Client: How does a nanobody grip a surface where a few small nonpolar patches lie among charged side chains and exposed loop backbone? That is the problem at this site on an acyltransferase from Polaribacter aestuariivivens.

The target is: MNKILSNPIYYLYRAFKKLINFFFFVVGNIYFKLIGMDFSFFKVKMDRIPHIILYQNAKITLGENVVITSCSSTNPIGVKHKCILAVLNSGAQINIGNNTGITGASICCSTQVDIGSNVYIGSGVGIWDTDFHPINWKEREKRPNDGKSLPIKIGDNVFIGANSIILKGVTIDDGAVIGAGSVVSRNVGSNEIVAGNPAKKIKKIIYE

The starting nanobody is: EVQLVESGGGLVQAGGSLRLSCVASGIIPSDSPMAWYRQPPGNERDWVATINEDRLFYADSVKGRFTVSRDNAKNTLYLQMNSLEPEDTATYYCWDDDEDIWGQGTLVTVSS

Backbone model:
């Protein structure tokens, strides 16, 4: 028996979901083009419209086949908020390489956030190259929005587990794995697995 | 107490070059991240370049034209600015992360 004929309501529901996702894919790519993002038109997939914040002369560049997941109906771990891509300073930039997927993540950039190709960024991840506010409370009283900022670089083939936070100035080299719920405040070497708060090396993956 | 003093600004014609220096009055660790920012007249402060250990980062508008470098023996951060454009006109500031301090700035004016 054909699965469609035995489960007609299920397959109608799936068809409806595909139509909704295609609608937002079309609308989202048009939106990205209108706000001036640098990407290959219709080469970025999304299930809903992410929250984009671009300052004057700020830049977001997306590679081909980037996937932005903002809706919990498409992710079994759950998506608590849509993706946020925010470039909060003039001259600052976010760069995301080919075939990278992000799910319900918040990327806040005041200098530079580079994310390589084939990166998996789990739900609820924060990637913030800035403290937003000064840590010193006397400085915060005088200049509340003058937080420290240092560029973040994430290499190729990196896996960032859900609900992790990548802090300012961190470099994560190719093939690294960040365990879920980690706070990464120091550089992570190639093919290393780190976890915890603060994240520490657990092991290194040996290939061949 | 560490203080940062920028120098090397001035008036230059488009296509010209300038080298900015930022001298620290105290010892800054060789691995301390340092950065250059600039504030164009009537505009907000923009990030220009960062040196973090051996990694160099540049704003897209200055890539290929500006080079950041550090001489730890002289406690000095440099910004070599080539192929200057009128849009590069700004007050340039040096910043150090470990001390969380800014210099007073040096004015660069690029005339057409």
């Amino acid at each position: 028996m054909n699965k469609i004929l035995s489960n007609p309501i299920y397959y109608l529901y799936r068809a409806f979901k595909k139509l909704i996702n295609f609608f937002f894919f079309v609308v989202g790519n048009i939106y990205f083009k209108l706000i001036g993002m640098d990407f290959s038109f219709f080469k970025v997939k999304m299930d809903r419209i992410p929250h984009i914040i671009l300052y004057q002369n700020a830049k977001i560049t997306l590679g081909e086949n980037v996937v932005i997941t903002s809706c919990s109906s498409t992710n079994p771990i759950g998506v608590k908020h849509k993706c946020i891509l925010a470039v909060l300073n003039s001259g600052a930039q976010i760069n995301i390489g080919n075939n990278t997927g992000i799910t319900g993540a918040s990327i806040c950039c005041s200098t530079q956030v580079d994310i390589g190709s084939n990166v998996y960024i789990g739900s609820g991840v924060g990637i913030w190259d800035t403290d937003f506010h000064p840590i010193n409370w006397k400085e915060r009283e005088k200049r509340p929005n003058d937080g420290k900022s240092l560029p973040i670089k994430i290499g190729d083939n990196v896996f960032i587990g859900a609900n992790s936070i990548i802090l300012k100035g961190v470099t994560i080299d190719d093939g690294a794995v960040i365990g879920a719920g980690s706070v990464v405040s120091r550089n992570v070497g190639s093919n290393e697995i780190v976890a915890g708060n603060p994240a520490k090396k657990i092991k290194k993956i040996i290939y061949e | 107490e560490v203080q940062l003093v920028e120098s090397g600004g001035g008036l230059v014609q488009a296509g010209g070059s300038l080298r900015l220096s930022c001298v620290a009055s105290g010892i800054i660790p060789s691995d301390s991240p340092m950065a250059w920012y600039r504030q164009p007249p009537g505009n907000e402060r923009d990030w220009v370049a960062t040196i973090n250990e051996d990694r160099l980062f540049y704003a897209d508008s200055v890539k290929g034209r500006f080079t950041v470098s550090r001489d730890n023996a002289k406690n000095t951060l440099y910004l070599q600015m080539n192929s200057l454009e009128p849009e590069d006109t700004a007050t340039y500031y040096c910043w150090d992360d470990d001390e969380d301090i800014w210099g007073q700035g040096t004015l660069v004016t690029v005339s057409s």

Consultant: It has to cover those patches while offering partners to any polar groups it takes out of water. Every structure and binding outcome we discuss is computed, not measured. Numbering runs sequentially along each chain, without an antibody scheme, and each variant is compared with the parent sequence, the best design up to that point.

Client: What does F57N do in the binder's CDR2?

Consultant: It is predicted to impair binding. The phenylalanine ring rests against target P151, whereas the asparagine variant cannot be placed reliably on the target. A small polar amide is probably a poor substitute against proline's hydrocarbon ring. The parent sequence keeps F57.

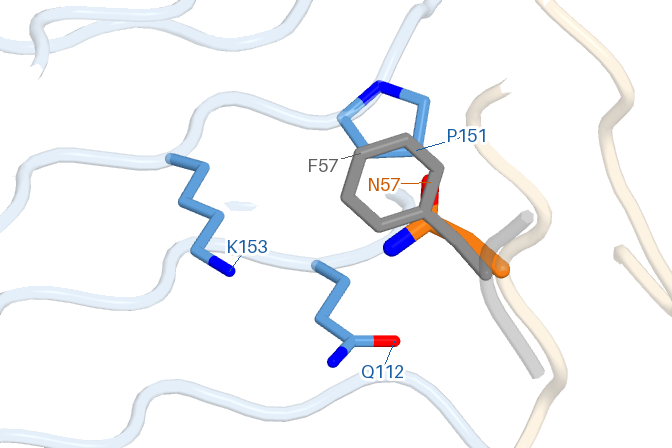
F57N beside target Q112, P151 and K153, with the old side chain gray, the new one orange and target residues blue. Throughout, dashed lines are the polar contacts of just the one model drawn; the description keeps to bonds found in a majority of the models.

Client: And E53K+F57L, both in CDR2?

Consultant: That is a much poorer predicted binder, so neither mutation is kept. Binder E53 only grazes target N187 while F57 lies on target P151, and with both changed no dependable complex emerges. One mutation reverses a charge and the other removes an aromatic ring, but their effects cannot be separated here.

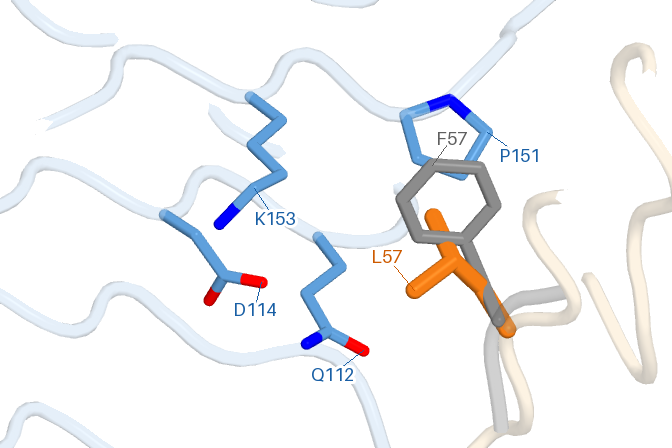
F57L with target Q112, D114, P151 and K153.

Client: What about N52T in the same loop?

Consultant: It is predicted to improve binding. The asparagine hydrogen-bonds to the backbone of target G169, while threonine has no consistent partner; elsewhere, binder R55 comes to lie against target K153. Losing a hydrogen bond does not explain a gain, though the compact threonine may let the loop settle differently. N52T enters the parent sequence.

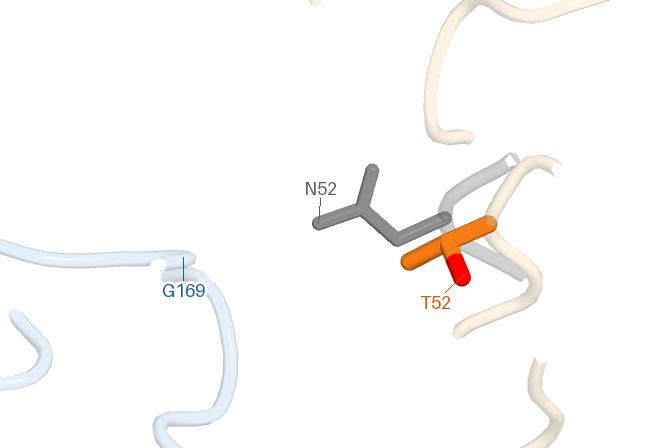
N52T near target G169.

Client: How does W95E fare in CDR3?

Consultant: It is predicted to impair binding severely. Tryptophan covers target K148 and L150, and the glutamate variant has no convincing placement. An acid near lysine may look attractive, but lysine's hydrocarbon stem and the nearby leucine probably need the broad ring. W95 stays.

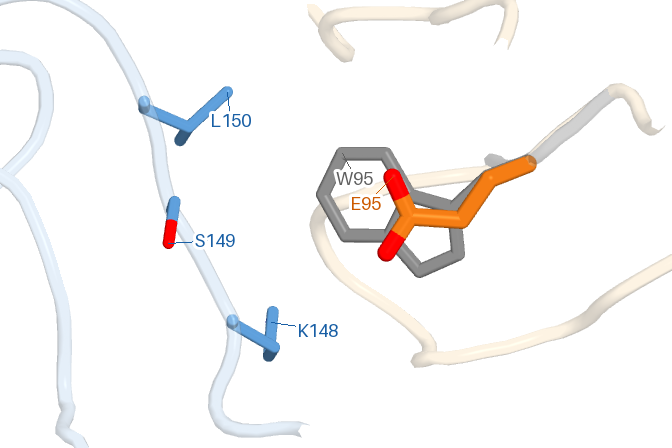
W95E laid onto the parent sequence's pose, with target K148, S149 and L150.

Client: What happens with P33M in CDR1?

Consultant: It makes a far poorer predicted binder and is dropped. Proline sits against target L150, but with methionine the binding arrangement becomes uncertain. Both are nonpolar, so I infer that proline's compact shape or its restraint of the backbone matters.

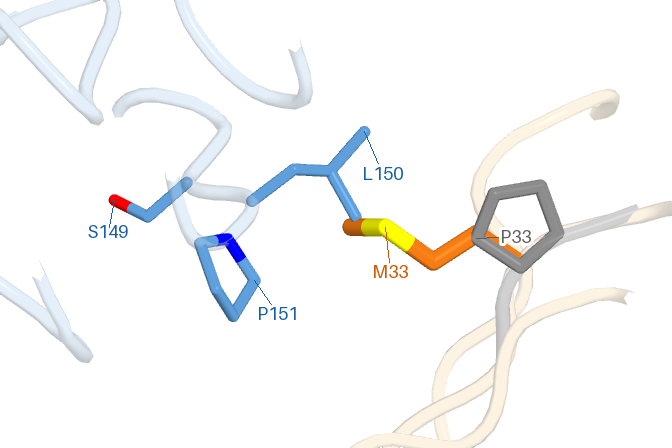
P33M overlaid on the parent sequence's pose, beside target S149, L150 and P151.

Client: And the CDR3 pair W95L+D97Q?

Consultant: Together they are predicted to impair binding greatly. In the parent sequence, W95 covers target K148 and L150, while binder D97 lies against that lysine, forming a salt bridge and a backbone hydrogen bond. The variant gives no trustworthy complex. Leucine offers less surface and glutamine lacks the charge; either loss could be responsible, and neither mutation is retained.

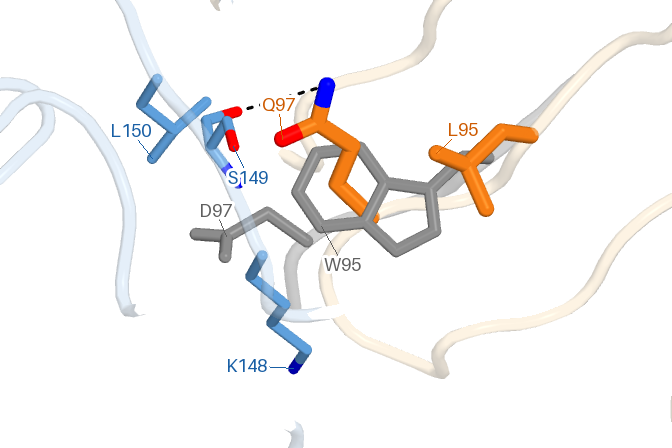
W95L+D97Q with target K148, S149 and L150.

Client: What does F57V+A59S do in CDR2?

Consultant: This variant is a better predicted binder. Valine touches target Q112 and P151, as phenylalanine does in the parent sequence, and serine preserves alanine's contact with target G91. Binder R55 also gains a salt bridge to target D114. Valine may leave that arginine more room, but neither mutation can take the credit alone. Both join N52T in the parent sequence.

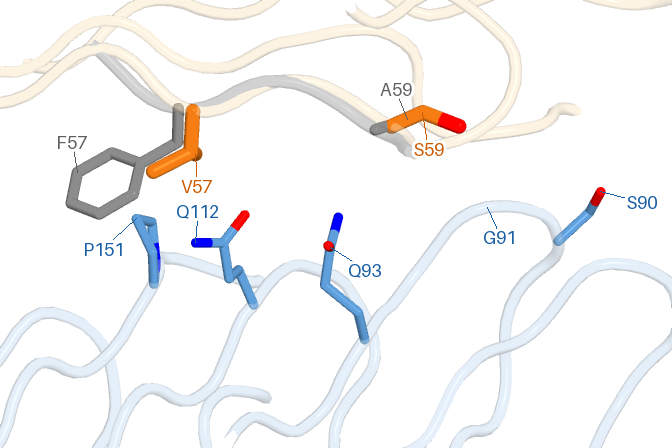
F57V+A59S among target S90, G91, Q93, Q112 and P151.

Client: Returning to binder position 52, what about T52R?

Consultant: It is predicted to impair binding sharply. Threonine has no persistent target contact here, yet arginine leaves the nanobody without a reliable placement. A long, charged side chain may not fit this part of CDR2, so T52 remains.

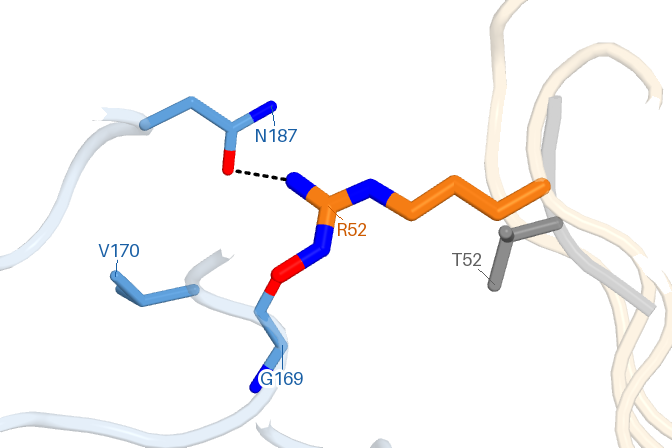
T52R near target G169, V170 and N187.

Client: And S59T, farther along CDR2?

Consultant: The result is a poorer predicted binder. Threonine keeps serine's contact with target G91 and adds a hydrogen bond to its backbone. However, target Q93 loses its hydrogen bonds to the binder's Y58 backbone and framework K63. The extra methyl group may shift this stretch enough to cost more than it gains. S59 is kept.

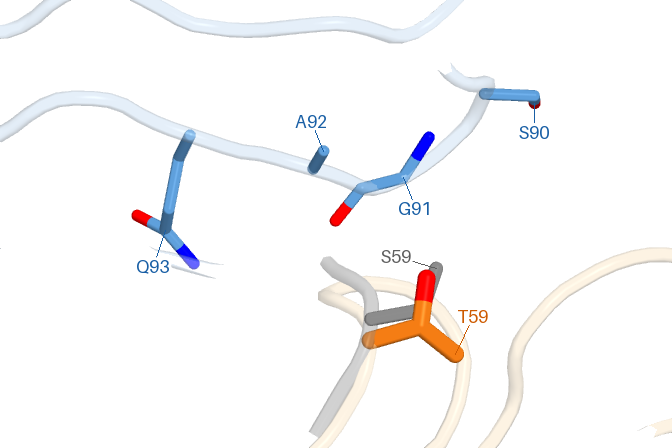
S59T beside target S90, G91, A92 and Q93.

Client: What about Y58I next door?

Consultant: Predicted binding is essentially unchanged. The tyrosine's backbone hydrogen-bonds to target Q93; isoleucine makes no lasting contact, and binder K63 also lets go of that glutamine. Those bonds thus seem dispensable here, which cautions against blaming them alone for S59T. The parent sequence retains Y58.

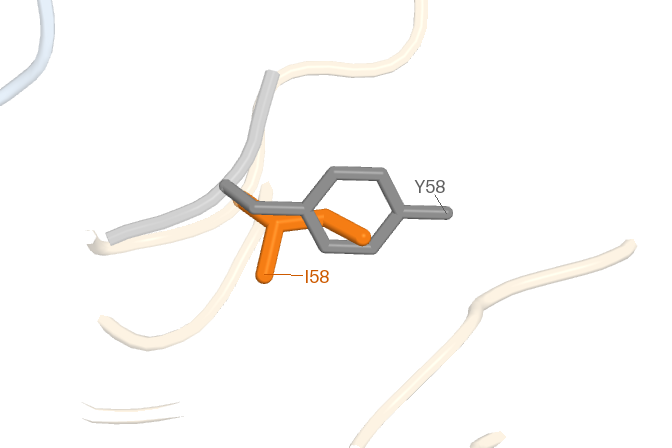
Y58I, with no target residue close enough to be drawn.

Client: How does E99Q in CDR3 compare?

Consultant: It leaves predicted binding about the same. Neither the acid nor the neutral amide engages the target consistently, so this charge probably contributes little to the interface. The mutation is not carried forward.

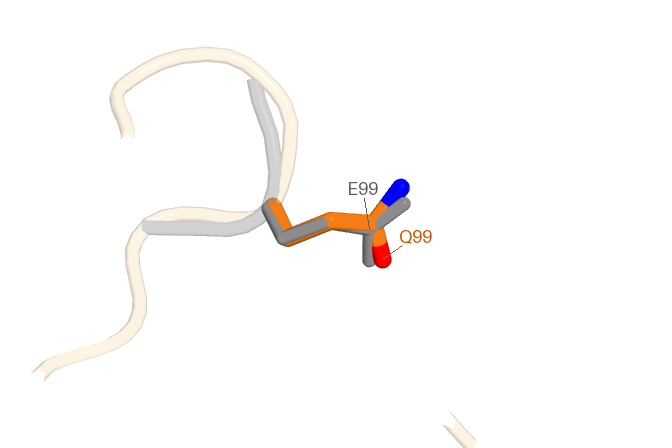
E99Q, with no target residue within drawing range.

Client: What does R55K do in CDR2?

Consultant: It is predicted to improve binding. Arginine forms a salt bridge with target D114 and leans on target K153. Lysine instead lies along target P151 and hydrogen-bonds to target T171 and the G169 backbone. Binder T52 now reaches target P151 too, and binder D54 hydrogen-bonds to target T171. With the charge unchanged, lysine's slimmer tip probably suits this polar spot and helps seat the loop. R55K joins the parent sequence.

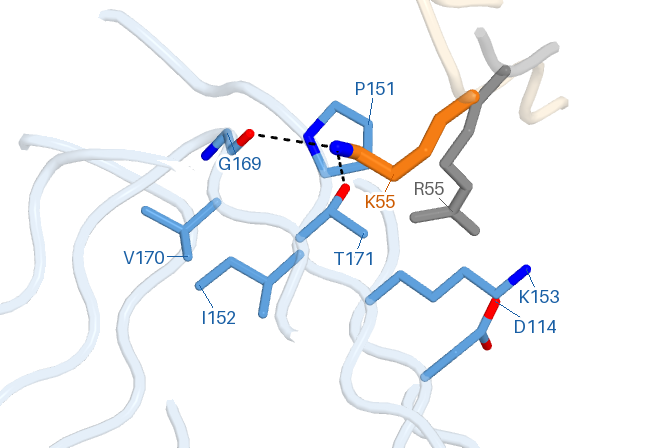
R55K with target D114, P151, K153, G169 and T171.

Client: And P33Y, back in CDR1?

Consultant: That variant is a much poorer predicted binder. Proline's contact with target L150 gives way to a complex too uncertain to interpret. As with methionine, added bulk or a freer backbone could be the cause, and P33 stays.

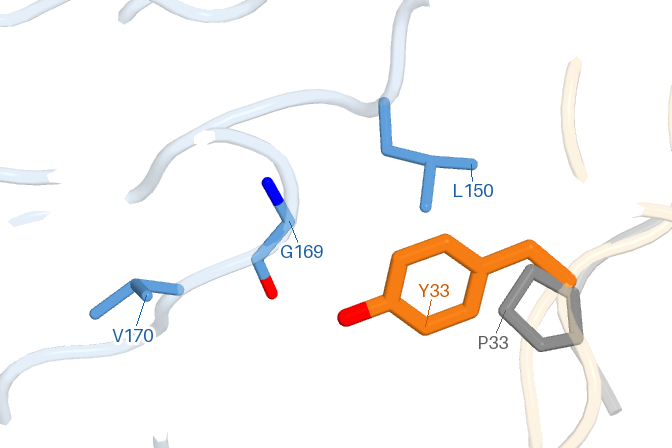
P33Y superimposed on the parent sequence's pose, with target L150, G169 and V170.

Client: What happens with V57W in CDR2?

Consultant: It is predicted to impair binding substantially. Tryptophan keeps valine's contacts with target Q112 and P151 and extends to K153. But binder T52 and K55 come off target P151, and binder D54 loses its hydrogen bond to target T171. The large ring appears to displace its neighbours, so V57 remains.

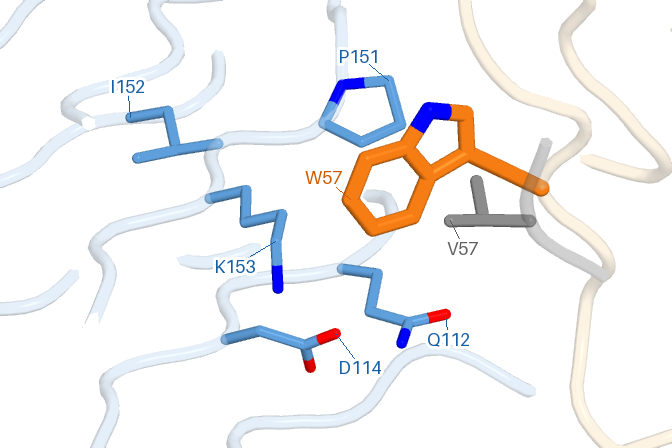
V57W among target Q112, D114, P151, I152 and K153.

Client: And T52I in that loop?

Consultant: It yields a far poorer predicted binder and is not kept. Threonine rests on target P151, which isoleucine only brushes. Binder D54 loses target T171, while binder K55 loses target P151 and the G169 backbone. A new salt bridge from binder D100 to target K148 does not compensate. Isoleucine is branched like threonine, so its greater size or missing hydroxyl probably unsettles the loop.

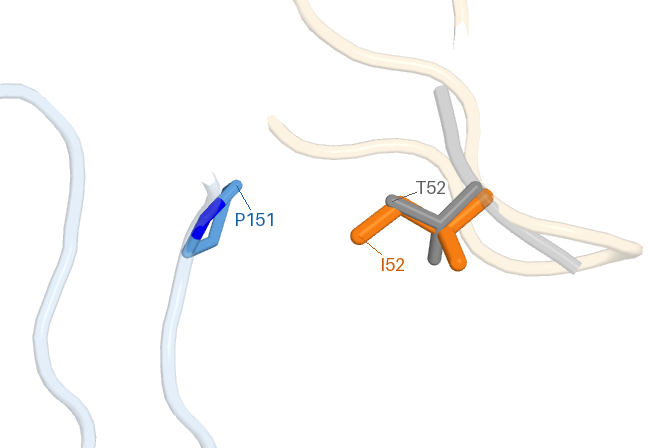
T52I beside target P151.

Client: Which design comes out best overall?

Consultant: The one carrying N52T+R55K+F57V+A59S is a far better predicted binder than the start, although confidence in its modelled interface is only moderate.

Its sequence is: EVQLVESGGGLVQAGGSLRLSCVASGIIPSDSPMAWYRQPPGNERDWVATITEDKLVYSDSVKGRFTVSRDNAKNTLYLQMNSLEPEDTATYYCWDDDEDIWGQGTLVTVSS

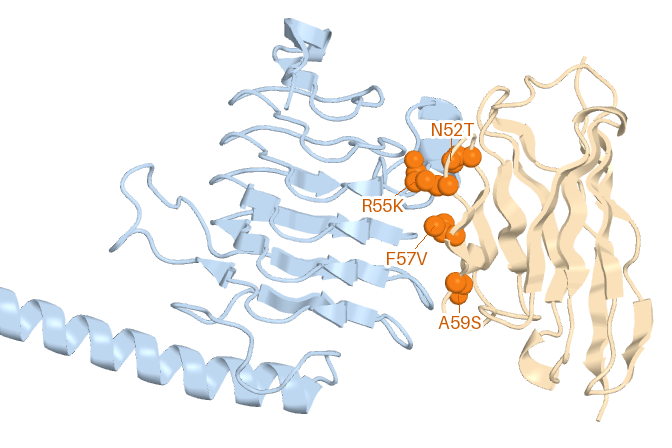
The whole final complex, with the target pale blue, the binder pale orange and side chains that differ from the start as orange spheres.

Client: What does this target want from a binder?

Consultant: The predictions favor closely fitted cover over target K148, L150 and P151. On the binder, that means compact P33 and broad, aromatic W95 against the leucine, with W95 and acidic D97 meeting the lysine. Around the target's proline they favor small side chains, binder T50, T52 and V57, together with K55, which reaches target T171 and the G169 backbone. Binder D54 adds a hydrogen bond to that same threonine.

Farther out, binder W47 rests on target T111, and binder S59 and D60 meet target G91. Serine is preferred to threonine at binder position 59, though S59 and V57 are supported as an improvement only as a pair, and T50, W47, D54 and D60 are never varied.

In the binder, the predictions argue against bulky replacements at 33 and 52, asparagine or tryptophan at 57, and giving up the ring at 95. They favor keeping the CDR2 contacts together over adding one new contact at their expense.